# Nanobody design against an Actinomycetes cupin domain protein

This site on a cupin domain-containing protein from Actinomycetes posed a problem of mixed chemistry. Acidic side chains lay beside aliphatic ones, among glycines and alanines that offered little to grip except backbone. A binder had to cover the nonpolar surface while compensating polar groups for the water they lost.

Target sequence: MRVLNRTDLPMAIEDGGVEFRTDPFGENSIAWVRLPAGADLRPGLTGLPGDLCQCPHWGYMISGRLVMHTKDGDSTYEAGQAFYWAPGHAPEALEDCEYVDVSPSAELGAVVRHLQGGAA

Starting nanobody: DVQLVESGGGLVQPGGSLRLSCAASGFTLSKYYMGWFRQAPGKEREFIGAIGTRGFVAYYAVSEKGRFTISRDNSKNTLYLQMNSLRPEDTAVYYCAALKYKGRFGGTAEVADYWGQGTLVTVSS

The predicted pose of the binder on its target:
Amino acid sequence: MRVLNRTDLPMAIEDGGVEFRTDPFGENSIAWVRLPAGADLRPGLTGLPGDLCQCPHWGYMISGRLVMHTKDGDSTYEAGQAFYWAPGHAPEALEDCEYVDVSPSAELGAVVRHLQGGAA
Amino acid sequence: DVQLVESGGGLVQPGGSLRLSCAASGFTLSKYYMGWFRQAPGKEREFIGAIGTRGFVAYYAVSEKGRFTISRDNSKNTLYLQMNSLRPEDTAVYYCAALKYKGRFGGTAEVADYWGQGTLVTVSS
Repeated sequence: MRVLNRTDLPMAIEDGGVEFRTDPFGENSIAWVRLPAGADLRPGLTGLPGDLCQCPHWGYMISGRLVMHTKDGDSTYEAGQAFYWAPGHAPEALEDCEYVDVSPSAELGAVVRHLQGGAA
Repeated sequence: DVQLVESGGGLVQPGGSLRLSCAASGFTLSKYYMGWFRQAPGKEREFIGAIGTRGFVAYYAVSEKGRFTISRDNSKNTLYLQMNSLRPEDTAVYYCAALKYKGRFGGTAEVADYWGQGTLVTVSS
């Protein structure tokens, strides 16, 4: 049983004002993400299947608004909404936004390693 | 000696596409937030967009959204700008720049440590 604040989670990715913090808890990981207004994450996902994130996410929008890009079109998410982001997604922040999600650790780990692989 | 050298400019018809490159020498591109700017004759320099040090995240000026794509290849020390659906009003000298990141792009005057020499793009019938 554990309470987590954002800063309890290690920073896995920090670039261009984007903060992606995550840690595994059993077979699933908790992630806490901040995206500055205008941040478009599609460049980082290039090279993954479909050039999109294939790791499913279950979470909650803490603040702000974002658009989720998919092969089949775009959807908007905003503060106060719970979400399910199916495989094949990429976010773009419309406002400064913050969200928390849970994802399978093995799948999330593969995506995080891809994002880190262009950096040391 | 730090140098940024743009290439790939030229004449293109409206609706066409161009890919600009910016080759860096004298410094490691992966340590810098990079941006693209343009300046039409008699106009102020205009921010197009910026990309994070690892190429993970990009930011675009609202007016250029959906038409222009910034990318980088740190292994080649090179920044790119893909421009699609070009219009006559896109005619300008295009510059790449190594940016000072201050927590946000496009919201305040962008400040660059280094500028390229520019490459001319002309969009005309």

Every structure and binding outcome described here was predicted by computer, and none was measured. Residues are numbered sequentially along each chain, without an antibody numbering scheme, and all mutations were in the binder.

In the starting model, the binder's CDR2 lay against target Asp15 and a nonpolar patch including Ile13, Val18, Leu41 and Leu115, with further contacts from CDR1, CDR3 and the framework. Each round was built on and compared with the current lead, initially this starting nanobody.

Round 1. T53N/F56M left predicted affinity about the same, and neither mutation was kept. In CDR2, Asn53 retained the backbone hydrogen bond to target Asp15 but lost threonine's side-chain bond. Met56 gave up phenylalanine's contact with target Leu41 and gained a backbone bond to Asp15, so the gains and losses may have cancelled.

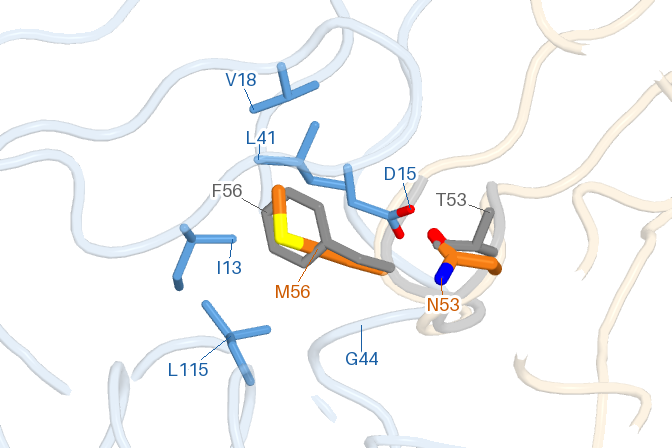
T53N/F56M near target Asp15, Leu41 and Leu115, with old side chains in gray, new ones in orange and target residues in blue. The close-ups each come from a single predicted structure, whose polar contacts are dashed; only those that persist from model to model count as bonds in the text.

Round 2. With R54K/F56L, predicted affinity increased, and this variant became the current lead. Lys54 added a hydrogen bond to the backbone of target Glu14. Leu56 covered less than phenylalanine had, losing target Ile13, Val18 and Leu41, but the backbone of binder residues 55, 56 and 57 now bonded to target Asp15. The loop may have settled more closely around the carboxylate, a good acceptor for backbone NH groups, although neither mutation could be credited alone.

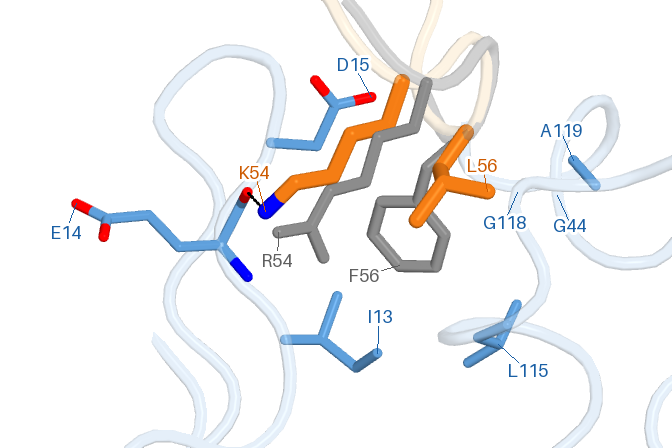
R54K/F56L beside target Glu14, Asp15, Gly44 and Leu115.

Round 3. T53S/A58T made no appreciable difference to the modelled interaction and was not carried forward. Ser53, which retains a hydroxyl, preserved both bonds to target Asp15. Thr58 kept the backbone pairing with target Asp40 and added contact with Pro43, perhaps offset by the loss of binder Tyr33's bonds to target Gly16 and Gly17.

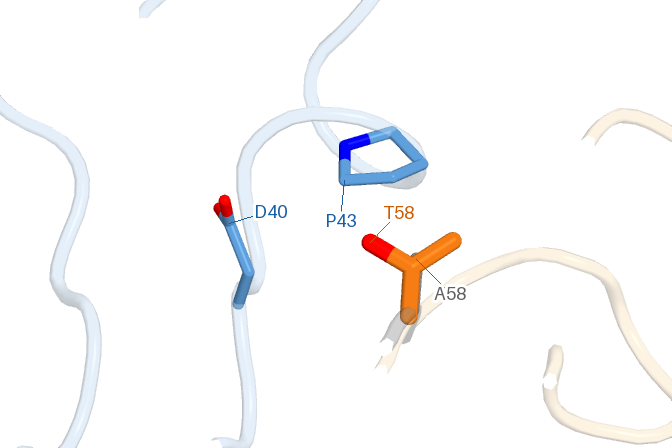
A58T with target Asp40 and Pro43.

Round 4. Y33H/G55M/V57D sharply decreased predicted affinity. No reliable pose emerged, so only the old contacts offered clues. Binder Val57 had rested against target Asp15, Val18, Ala39 and Leu41, where an aspartate would face both nonpolar groups and a like charge. Replacing Gly55 may also have strained CDR2, and His33 in CDR1 may have been unable to reproduce tyrosine's bonds.

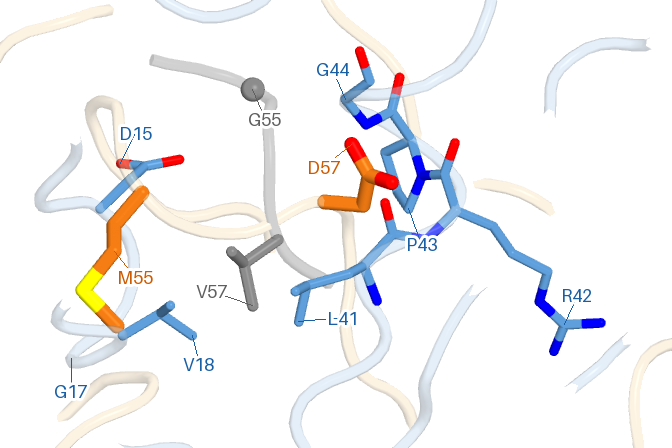
G55M/V57D laid onto the lead's pose, near target Asp15, Val18 and Leu41.

Round 5. After Y33H/K54H/G55I, the modelled interaction became much weaker, and the binder could not be placed with confidence. Its Lys54 had bonded to target Glu14 and Asp15, and its Gly55 to Asp15. Glycine allows backbone angles that branched isoleucine resists, which could explain the loss, but this round also shared Y33H with the previous one.

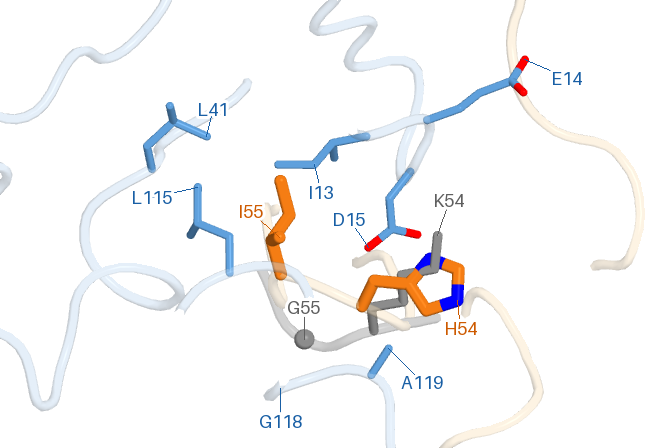
K54H/G55I with target Ile13, Glu14, Asp15 and Leu115.

Round 6. Y33L/Y59L/R104H caused a large decrease in predicted affinity. Leu33 made no lasting contact, and His104 in CDR3 only grazed target Asp96, with which arginine had formed a salt bridge. Binder Tyr59 had bonded to the backbone of target Gly16 and lain across Gly16, Pro36, Gly38 and Ala39, whereas Leu59, lacking both ring and hydroxyl, reached only Gly38. Any of these losses could have contributed.

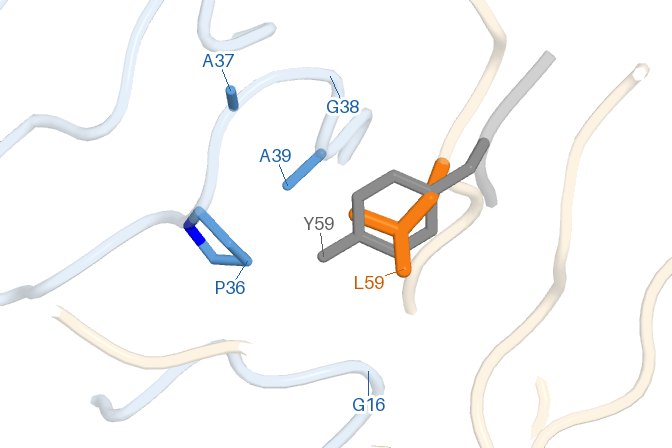
Y59L beside target Gly16 and the stretch from Pro36 to Ala39.

Round 7. G106E/T108S left the modelled interaction essentially unchanged, and the current lead stayed. Neither CDR3 position held a steady contact with the target before or after mutation, which probably explained the tolerance.

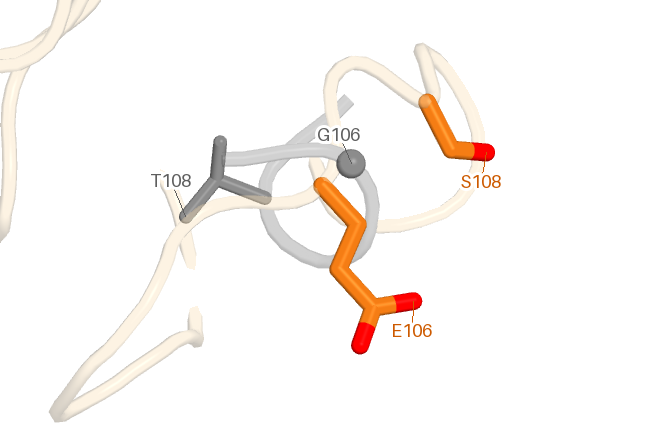
G106E/T108S, with no target residue near enough to be drawn.

Round 8. With Y33Q/G52A/K54E, the modelled interaction got stronger, and all three mutations entered the current lead. Ala52 in CDR2 rested against target Asp15, which glycine had only brushed, and binder Arg104 gained contact with target Ala37. However, Gln33 lost the bonds to target Gly16 and Gly17, Glu54 lost the bond to target Glu14, and binder Thr53 and Val57 each lost one to Asp15. The added methyl at position 52 may have improved the fit, but the contacts did not fully explain the gain.

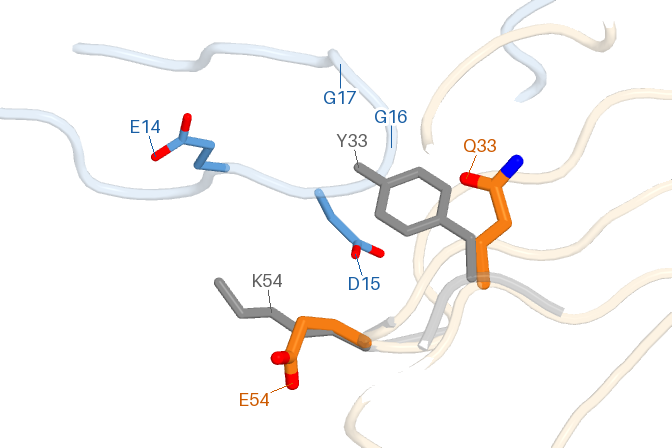
Y33Q/K54E near target Glu14, Asp15, Gly16 and Gly17.

Round 9. E54D/L56F/Y59L decreased predicted affinity steeply and yielded no dependable pose. Phenylalanine had been accommodated at binder position 56 in the starting design, so suspicion fell more on the other mutations. Leu59 removed the hydroxyl that bonded to target Gly16, while Asp54 would hold its charge closer to the stretch of backbone gripping target Asp15.

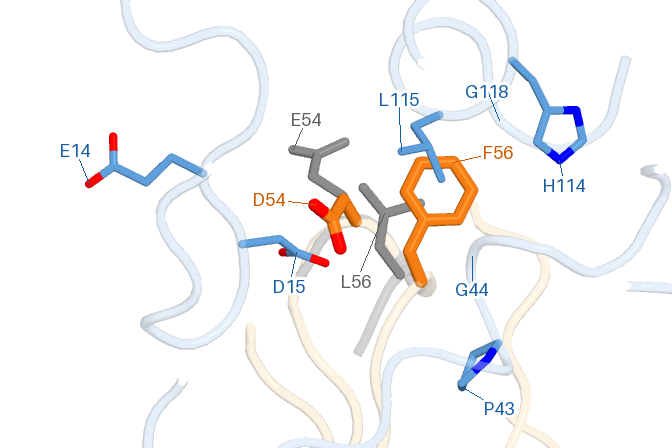
E54D/L56F superimposed on the lead's pose, with target Asp15, Gly44 and Leu115.

Round 10. L56I/V57T/G103R made the modelled interaction far weaker, leaving the binder's placement uncertain. Leu56 had touched target Ile13, Asp15, Gly44 and Leu115, and isoleucine's branch next to the backbone may have fitted poorly there. Thr57 would bring a hydroxyl into valine's largely nonpolar surroundings. In CDR3, Arg103 added bulk where glycine had skimmed target Gly16.

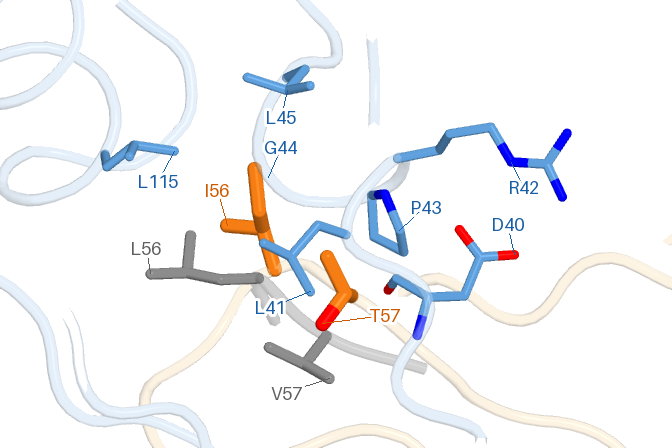
L56I/V57T laid onto the lead's pose, near target Leu41, Gly44 and Leu115.

Round 11. For E54H/A58M/Y59W, predicted affinity decreased greatly, and no trustworthy complex was obtained. In the lead, these three positions had hydrogen-bonded to target Asp15, Asp40 and Gly16, respectively. Tryptophan is aromatic but larger than tyrosine and lacks its hydroxyl, making it one plausible cause among the three.

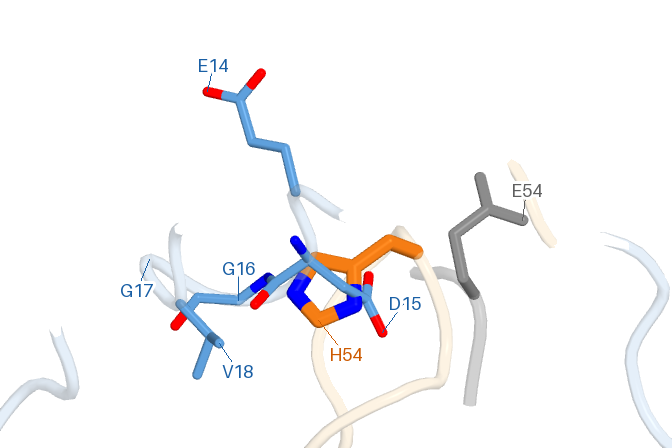
E54H overlaid on the lead's pose, beside target Glu14 through Val18.

Round 12. Q33D/I51L/G55P weakened the modelled interaction severely, and the pose became unreliable. Binder Gln33 and Ile51 had made only glancing contacts, whereas the backbone of Gly55 had bonded to target Asp15. Proline has no amide hydrogen to donate and restricts the backbone, so it was the likeliest cause, though it was not tested alone.

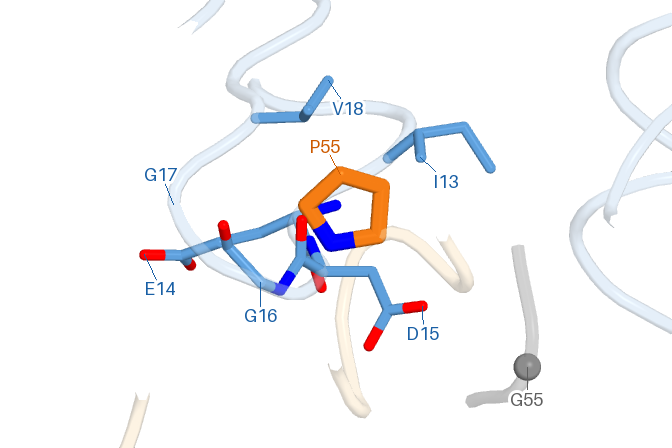
G55P laid onto the lead's pose, with target Ile13 through Val18.

Round 13. With A58T/Y101W, predicted affinity decreased. Thr58 again kept the backbone bond to target Asp40 and reached Pro43, while CDR3 position 101 had no stable contact as either tyrosine or tryptophan. These contacts did not account for the decline.

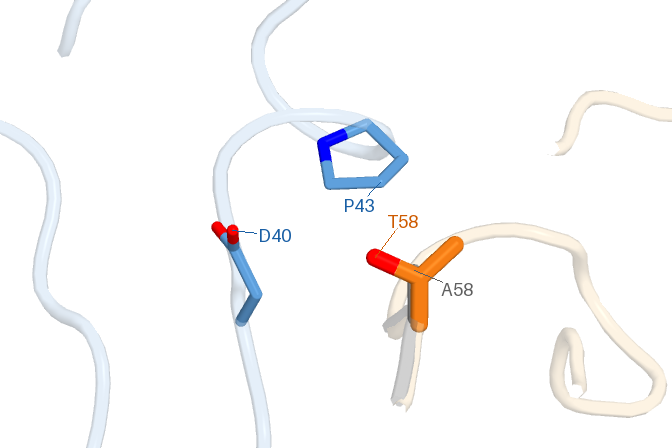
A58T next to target Asp40 and Pro43.

Round 14. I51F/T53Y/Y59W produced a much weaker modelled interaction, with no convincing pose. All three mutations enlarged CDR2 side chains, at positions that had grazed target Pro43, bonded to Asp15 and bonded to Gly16, respectively. Crowding was a reasonable explanation, along with the loss of binder Tyr59's hydroxyl.

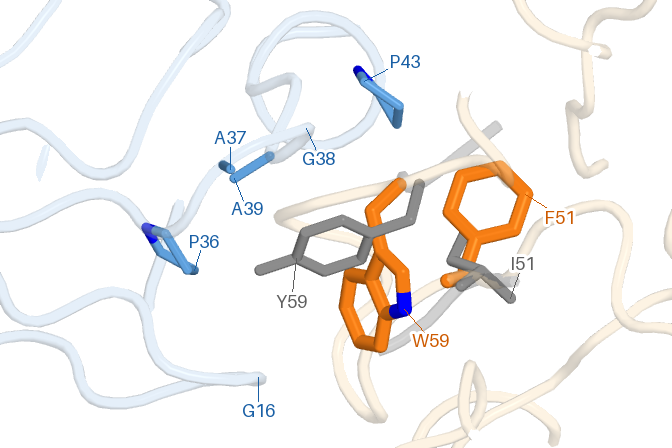
I51F/Y59W with target Gly16, Pro36, Ala39 and Pro43.

Round 15. After A52G/T53S/E54R, predicted affinity held roughly level, and the current lead was retained. Gly52 lost most of alanine's contact with target Asp15, but Ser53 added a hydrogen bond to it, and Arg54 reached the backbone of target Leu115 and Gln116. These changes may have balanced. Together with round 8, this suggested that binder position 54 could carry either charge.

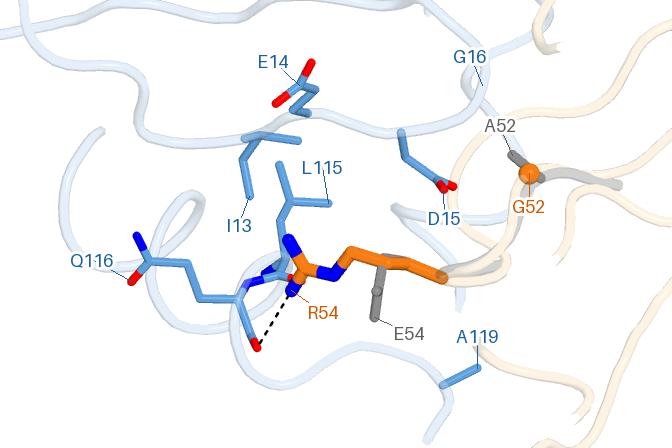
A52G/E54R near target Asp15, Gly16, Leu115 and Gln116.

Round 16. E54H/L56H/A58L brought a steep decrease in predicted affinity, and the binder had no well-defined position. His56 would set a polar ring against target Ile13 and Leu115, where leucine had fitted, and Leu58 might crowd the backbone pairing with target Asp40. His54 had also appeared in two earlier large losses, always alongside other suspects.

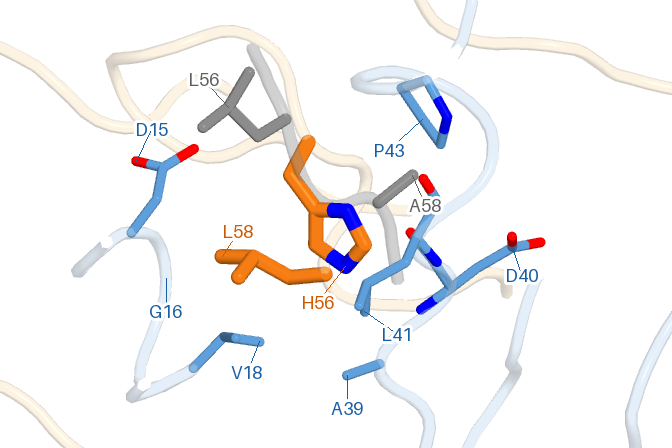
L56H/A58L superimposed on the lead's pose, near target Asp15, Asp40, Leu41 and Pro43.

Round 17. With T53S/G103Q, the modelled interaction got weaker. Ser53 added a side-chain bond to target Asp15, but Gln103 lost glycine's light touch on target Gly16, and binder Arg104 lost its contact with target Ala37. Because T53S had featured in two neutral rounds, a disturbance of CDR3 by G103Q seemed the more likely cause.

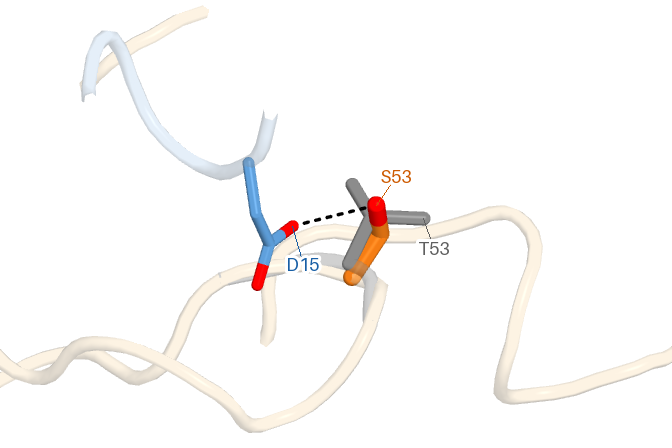
T53S beside target Asp15.

The best design overall was the lead from round 8, which differed from the start by Y33Q/G52A/R54E/F56L. Its predicted affinity was far higher than the starting nanobody's, and its interface was modelled with confidence.

Final nanobody: DVQLVESGGGLVQPGGSLRLSCAASGFTLSKYQMGWFRQAPGKEREFIGAIATEGLVAYYAVSEKGRFTISRDNSKNTLYLQMNSLRPEDTAVYYCAALKYKGRFGGTAEVADYWGQGTLVTVSS

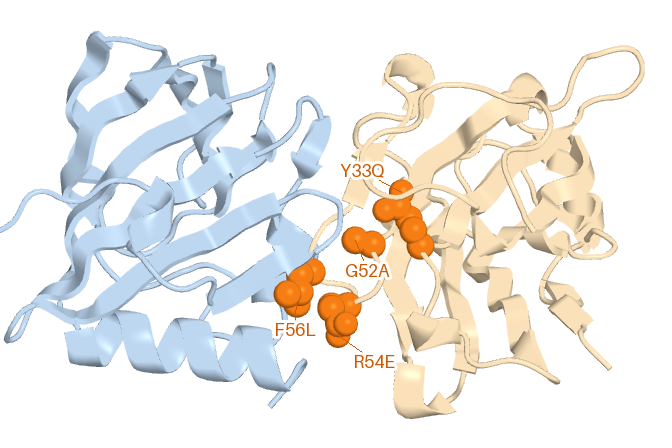
The whole final complex, with the target in pale blue, the binder in pale orange and side chains that differ from the start as orange spheres.

The predictions favored an interface carried by binder residues 52 to 59 in CDR2. The backbone of residues 53 to 56 hydrogen-bonded to target Asp15, while residues 56 and 58 paired with the backbone of target Gly44 and Asp40. The preferred residues were small at 52, threonine or serine at 53, and glycine at 55. Leu56 and Val57 covered the target's aliphatic patch, alanine sufficed at 58, and Tyr59 lay across target Pro36, Gly38 and Ala39 while bonding to Gly16. Binder position 54 accepted a long side chain of either charge, despite the acidic surroundings, and position 33 did not need to be aromatic.

The models argued against replacing binder Gly55 or Tyr59, putting polar groups at 56 or 57, crowding CDR2 with bulky residues and, more tentatively, using histidine at 54 or enlarging Gly103. Each warning was inferred from mutations made in combination. Overall, the predictions favored a compact loop that offered its backbone to the target's carboxylate and moderately sized nonpolar side chains to the patch beside it.